# Design review: a minibinder for a Vibrio MarR family regulator

Target, a MarR family winged helix-turn-helix transcriptional regulator from Vibrio: MNRNSLEQQIAHLTQSIRENISKDLIKRGITLTFYQSLVLFRVAEKTPCTAHDVVVTTKKDKAQITRLVNDLIAIGYLDREPNPADKRQLLLTLTAEGQECYEEIRAIRQKISEKMTQGIAPEQQQQMLSWIQVMENNLSH

Starting binder, 64 residues in three helices: MPSPEERRERAREQLEQLRAALDAGDVEAYADFVGGDPDDPDEKALGERYREIREELVRELEAE

The two are predicted to dock like this:
Amino acid sequence: MNRNSLEQQIAHLTQSIRENISKDLIKRGITLTFYQSLVLFRVAEKTPCTAHDVVVTTKKDKAQITRLVNDLIAIGYLDREPNPADKRQLLLTLTAEGQECYEEIRAIRQKISEKMTQGIAPEQQQQMLSWIQVMENNLSH
Amino acid sequence: MPSPEERRERAREQLEQLRAALDAGDVEAYADFVGGDPDDPDEKALGERYREIREELVRELEAE
């Protein structure tokens, strides 16, 4: 049906994944936007985590990340601590409430991953991951 | 943990916030909401897509 390049098809799949995540956030009454949920998820998965780490992993600009982090702190899901190694660089941690929310987001992402890979054998899934890694390496230098 | 009724109420509130952002043409707000890219040159088509998604979710929420 769609004759676009591989790059365009990957972009379309990425948008479908994001749509499914945001639908499930809303259905569960998780009061976060998609990008707020992404930042929370990235902080939960990197220890220790700085705002710079979030900029790198999300590829959003620093001003956008600062806003999203401030939103999550205001909601009560993140805390900031000074970084003893570099006082200009803050460390980000989850609060207890943030950890609970992260676990719901993780469950959403697991469900979507299982749904999208139905009919693909585990060996084929590993081959796909390998190809994605090659493509990412090709684009990074 | 929120009750099922509290979760539905929060869902309705979020869907109303999304509607308001779409109606205002606030690209950054609705892209943040549904994981779009505010820098995508096709943002008008994306706004139409997000309105369809919202309508779908409203129907699903009302069926419950």

The site runs along a target helix from Gln15 to Arg28, through the Gly29–Thr33 loop and into the next helix at Phe34 and Tyr35, with Arg67 and Glu104 nearby. All structures and binding outcomes here are computed, not measured.

Each candidate is built on and compared with the reference, the best design so far. Mutated residues are the binder's, and the partners they touch are the target's.

## Helices 2 and 3 across the site

The first candidate combines Asp32→Ser, Phe33→Gly and Leu46→Met. Asp32 forms a salt bridge with Arg67, Phe33 rests on Ile26 and Thr33, and Leu46 grazes Gln15. With these mutations, the complex is predicted to form far less readily. No reliable binding arrangement emerges, plausibly because a ring and a charge disappear together.

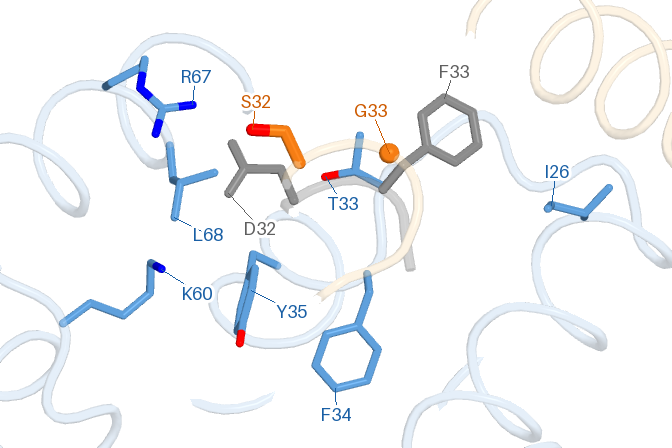
Asp32→Ser and Phe33→Gly overlaid on the earlier pose near target Ile26, Thr33, Tyr35 and Arg67, with old side chains gray, new ones orange and target residues blue. These views use one predicted model apiece and draw its polar contacts as dashes; the text goes by what most predictions agree on, which may be fewer bonds.

Val34→Phe comes with Ile53→Gln. Val34 only brushes the target, while Ile53 lies against Glu19 and Lys23. The pair appears to favor binding in the model and becomes the reference. The new ring covers Glu19 and Ser22, its backbone hydrogen-bonds to Gln15, and Gln53 bonds to Glu19. Either residue could be responsible.

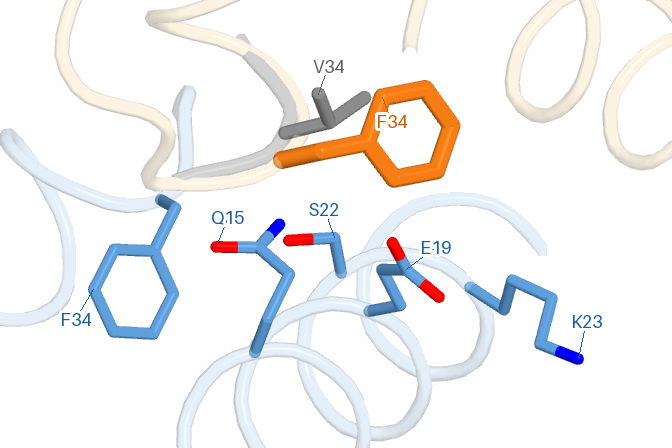
Val34→Phe beside target Gln15, Glu19 and Ser22.

Next are Asp32→Glu and Arg49→Leu. Asp32 touches Thr33 and bonds backbone to backbone with target Phe34, while Arg49 pairs with Glu19. Predicted affinity stands far below that of the reference, and the binder has no dependable placement. Leucine cannot balance Glu19's charge, which may explain the drop.

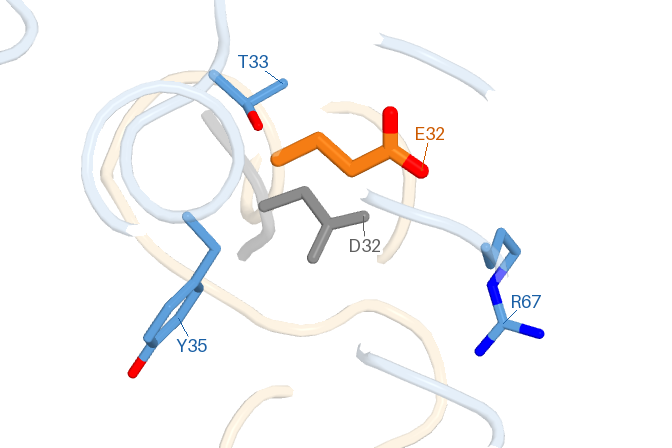
Asp32→Glu near target Thr33, Tyr35 and Arg67.

Gln17→Arg changes a residue with no lasting contact, and Gln53→Ile replaces one that hydrogen-bonds to Glu19. This binder is expected to bind more strongly, and both mutations are kept. Arg17 stays clear of the target, while Ile53 again lies on Glu19 and Lys23. Covering their aliphatic stems may be worth more than an exposed hydrogen bond.

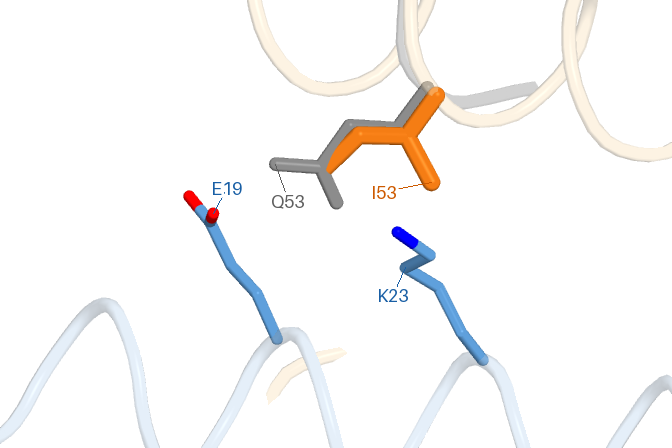
Gln53→Ile against target Glu19 and Lys23.

## The loop after helix 2 and the flanking helices

Gly35→Trp, Glu56→Tyr and Glu60→Gln alter a glycine whose backbone bonds to Arg18 and Tyr35, and the salt-bridge partners of Lys23 and Lys27. They make for a much worse predicted binder. Trp35 reaches Ile21, Leu25 and other residues, but its bond to Tyr35, both salt bridges and binder Asp32's backbone bond to target Phe34 vanish. The extra bulk probably disturbs a close backbone fit.

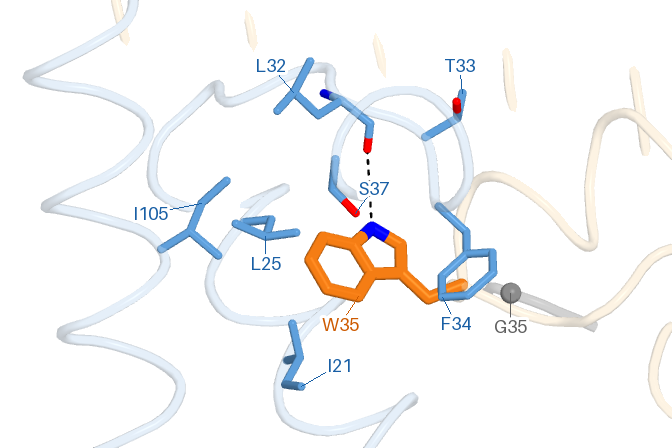
Gly35→Trp among target Ile21, Leu25, Leu32 and Phe34.

Arg7→Asn is paired with Leu46→Tyr. Arg7 bonds to the Arg28 backbone and bridges to Glu104, while Leu46 hardly reaches Gln15. The complex is predicted to form less readily. Tyr46 now leans on Gln15, but Asn7 merely touches Arg28, probably being too short and lacking the charge to replace arginine.

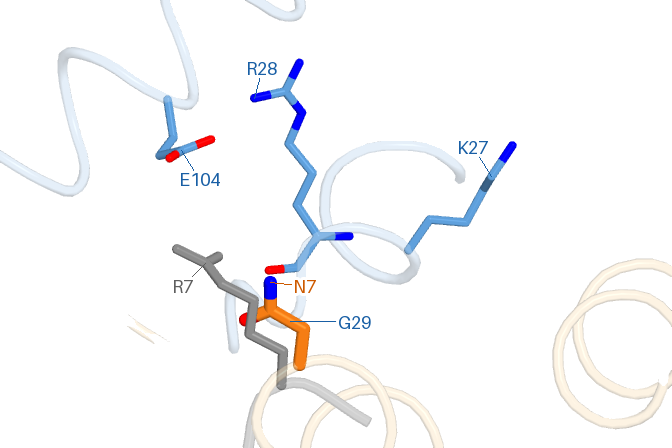
Arg7→Asn near target Arg28 and Glu104.

Gly36→Asp and Leu57→Val change a glycine skimming Tyr35 and a leucine spanning Lys23, Ile26 and Lys27. Together they appear to disfavor modelled binding heavily. Asp36 gains bonds to Gln15 and Arg18, but Val57 falls short of Ile26. Lost hydrophobic cover or a strained loop could outweigh those gains.

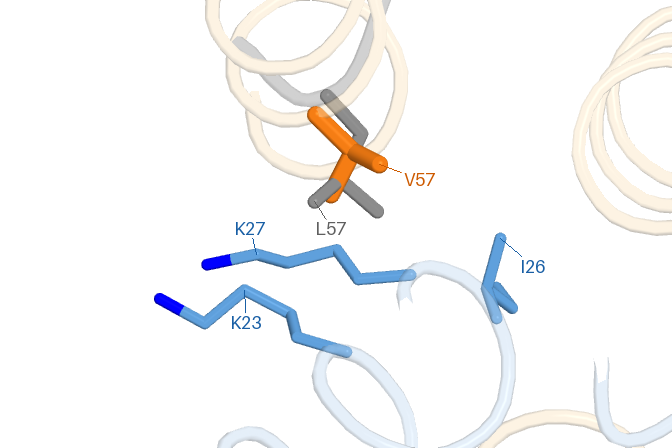
Leu57→Val beside target Lys23, Ile26 and Lys27.

Leu46→Phe, Tyr50→Phe and Glu60→Ile follow. Leu46 grazes Gln15, Tyr50 hydrogen-bonds to it, and Glu60 pairs with Lys27. Computed affinity falls below that of the reference. Phe50 settles on Glu19, while Phe46 and Ile60 find no stable partner. Giving up two polar links is the likely cost.

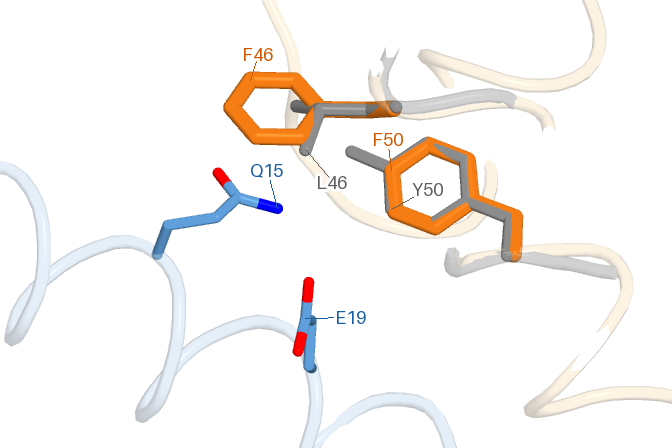
Tyr50→Phe and Leu46→Phe near target Gln15 and Glu19.

## The target's loop and the Arg67 edge

Gln14→Met, Glu43→Val and Glu64→Gln arrive together. Only Gln14 has persistent contacts, with Ile26 and Thr31. The binder is predicted to bind more strongly, and all three enter the reference. Met14 lies on Thr31 and Leu32, and binder Asp32 regains Arg67. A flexible nonpolar side chain seems to suit this loop, though the other two mutations, still out of contact, also remove negative charge.

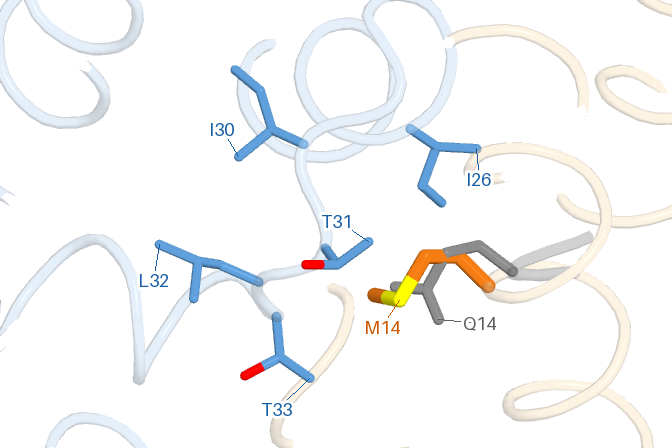
Gln14→Met beside target Ile26, Thr31 and Leu32.

Val27→Pro changes a noncontacting residue, and Glu28→Arg another salt-bridge partner of Arg67. The result is an essentially unchanged predicted binder, so the reference stays. Neither new residue engages the target, suggesting that this bridge is dispensable.

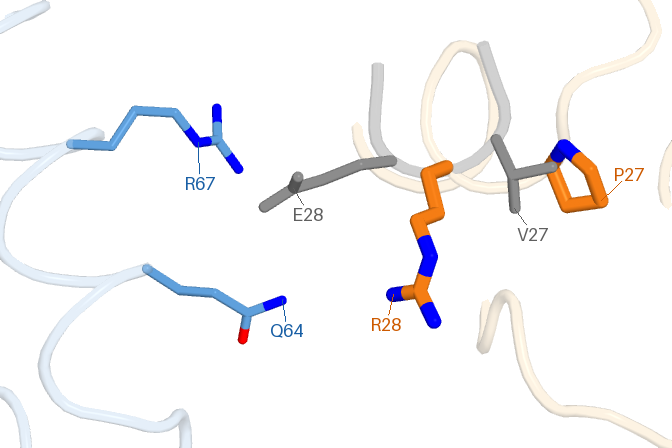
Glu28→Arg and Val27→Pro near target Gln64 and Arg67.

Glu28→Trp and Gly35→Met revisit that bridge and the glycine bonded to Arg18 and Tyr35. The complex is expected to form much less readily. Trp28 scarcely touches Gln64 and Arg67. Met35 presses on Arg18 and target Phe34 but loses Tyr35, and binder residues 32 and 33 each lose a backbone bond. Crowding at position 35 again seems likely.

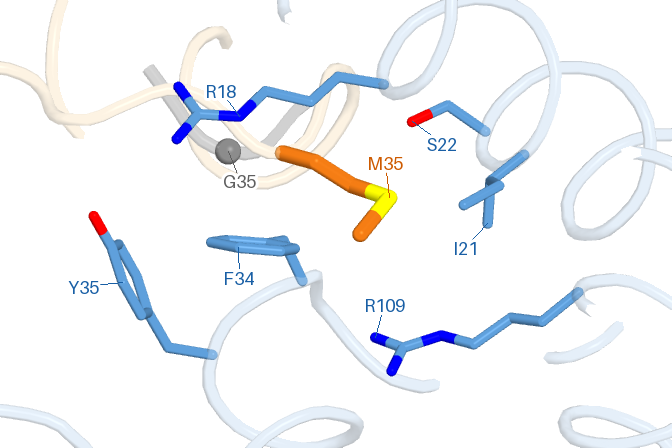
Gly35→Met among target Arg18, Phe34 and Tyr35.

Arg12→Phe and Leu46→Met replace residues that have no steady partner in the reference. The pair appears binding-neutral in the model and is not kept. Phe12 remains unengaged and Met46 just brushes Glu19, consistent with peripheral positions.

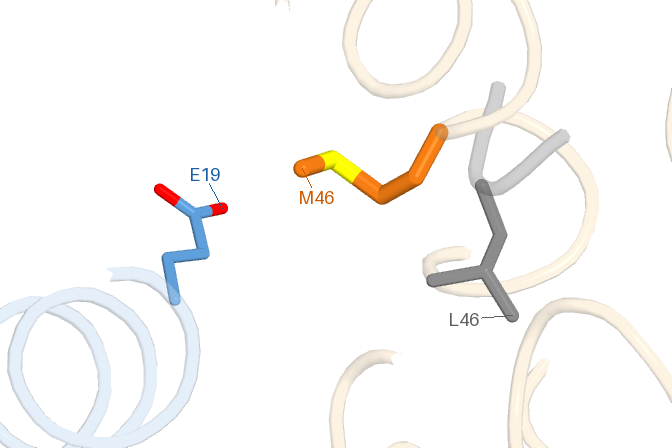
Leu46→Met near target Glu19.

Glu28→Gln and Asp32→Leu replace both partners of Arg67, while Leu57→Ile reshapes the residue on Lys23, Ile26 and Lys27. Predicted affinity stands below that of the reference. Leu32 keeps its backbone bonds and Ile57 its neighbors, but Arg67 loses both bridges and binder Gly36 its bond to Tyr35. These polar losses may be to blame.

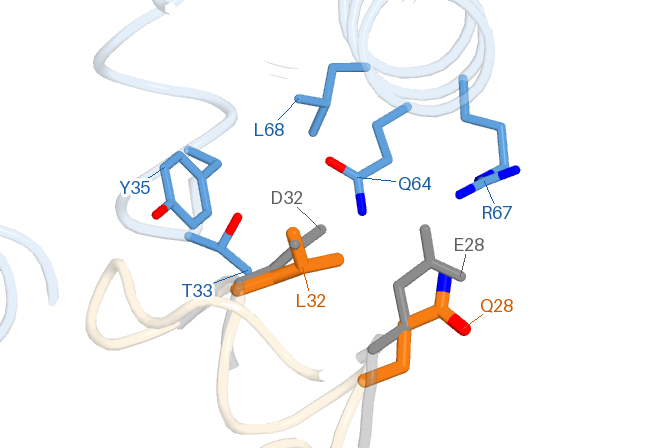
Asp32→Leu and Glu28→Gln near target Thr33, Tyr35 and Arg67.

## Around Ile26 and Thr33

Arg7→Phe, Phe33→Tyr and Glu60→Leu affect the link to Arg28 and Glu104, the ring on Thr33 and the bridge to Lys27. This binder is predicted to bind far more weakly. Tyr33 preserves the old contacts, whereas Phe7 only meets Gly29 and Leu60 only leans on Lys27. The two missing salt bridges are the likelier cause.

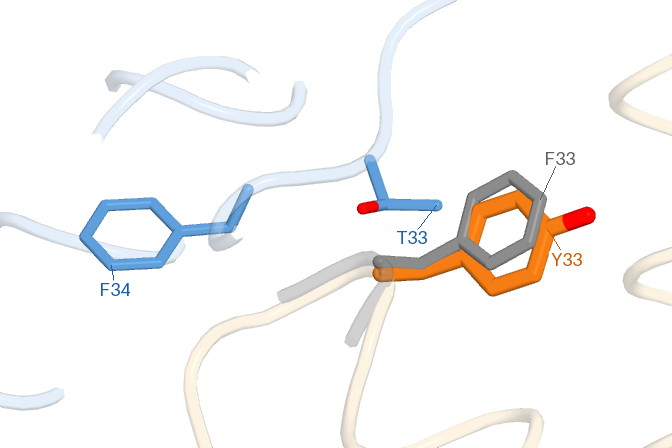
Phe33→Tyr beside target Thr33 and Phe34.

Ala11→Lys and Glu60→Ala change a small residue against Ile26 and the partner of Lys27. They make for a far worse predicted binder, with no trustworthy docked structure. Lysine may crowd the target's loop, and the Lys27 bridge is again impossible.

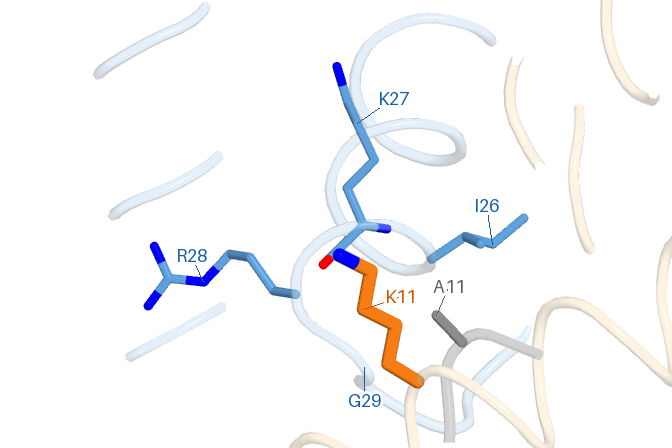
Ala11→Lys overlaid on the earlier pose near target Ile26, Lys27 and Gly29.

Another candidate carries Ala11→Ser, Asp32→Glu and Phe34→Ser. Ala11 touches Ile26, Asp32 bridges to Arg67, and binder Phe34 covers Glu19 and Ser22. The complex is predicted to form more readily, making this the reference. Ser11 bonds to the backbones of Ile26 and Gly29. Glu32 gives up Arg67 and nears the like-charged Asp71, but bonds to Thr33 and reaches Leu68. Ser34 barely makes contact, and binder Tyr50 takes over Glu19 and Ser22. The added hydrogen bonds plausibly help, and the earlier drop with Glu32 now points toward Arg49→Leu.

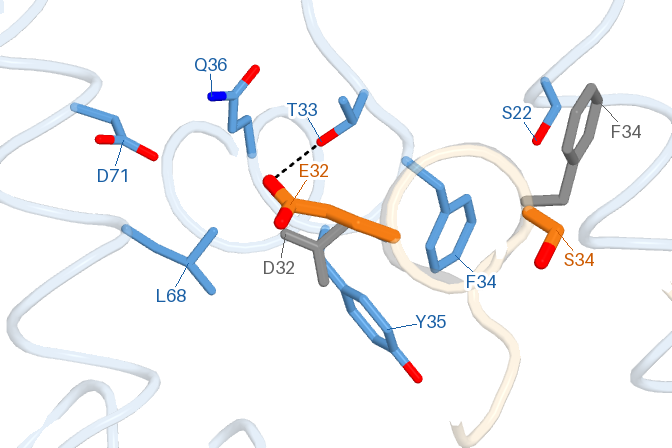
Asp32→Glu and Phe34→Ser near target Ser22, Thr33, Tyr35 and Leu68.

Ala31→Ser and Phe33→Met replace a residue grazing Tyr35 and the ring on Thr33, whose backbone bonds to Ser22 and target Phe34. Together they appear to disfavor modelled binding strongly, leaving no credible placement. Methionine may lack the rigid shape that seats this segment, though Ser31 could contribute.

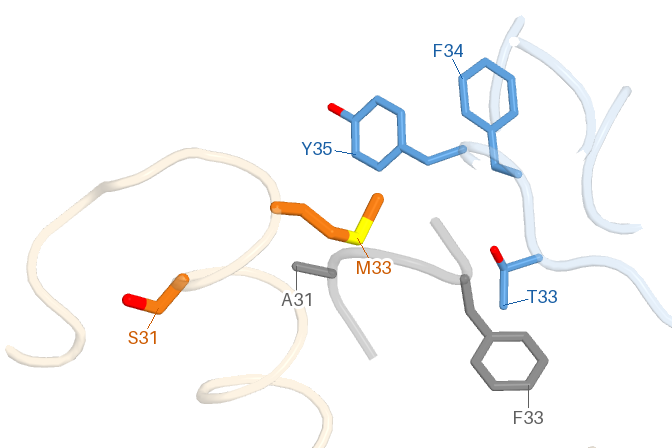
Phe33→Met and Ala31→Ser overlaid on the earlier pose near target Thr33, Phe34 and Tyr35.

## What the target asks of a binder

The best design overall is the reference containing Ser11, Glu32 and Ser34: MPSPEERRERSREMLERLRAALDAGDVEAYAEFSGGDPDDPDVKALGERYREIREELVRELEAQ

It also retains Met14, Arg17, Val43 and Gln64. Its interface is confidently modelled, and it is predicted to bind far better than the starting binder.

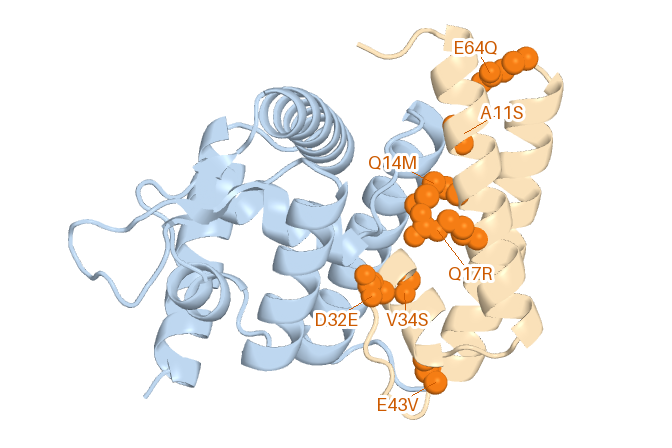
The final complex, with the target pale blue, the binder pale orange and side chains that differ from the start as orange spheres.

Every candidate changes several residues, so single-position preferences are inferences. The predictions favor a close fit of binder residues 32–36 against target Thr33–Tyr35, with an acidic residue at 32, phenylalanine at 33 and glycines at 35 and 36. Along the target's loop they favor a small hydrogen-bond donor at 11 and methionine at 14. Binder Ile53 and Leu57 supply hydrophobic cover from Glu19 to Lys27, with Tyr50 alongside. Complementary charges frame the site, pairing binder Arg7, Arg49, Glu56 and Glu60 with target Glu104, Glu19, Lys23 and Lys27, respectively.

Binder positions 12, 27, 28, 34 and 46 look more tolerant. The predictions argue against bulk at 11 or 35, β-branched residues at 57, and trading the framing salt bridges for uncharged side chains, even where the replacement touches more of the target.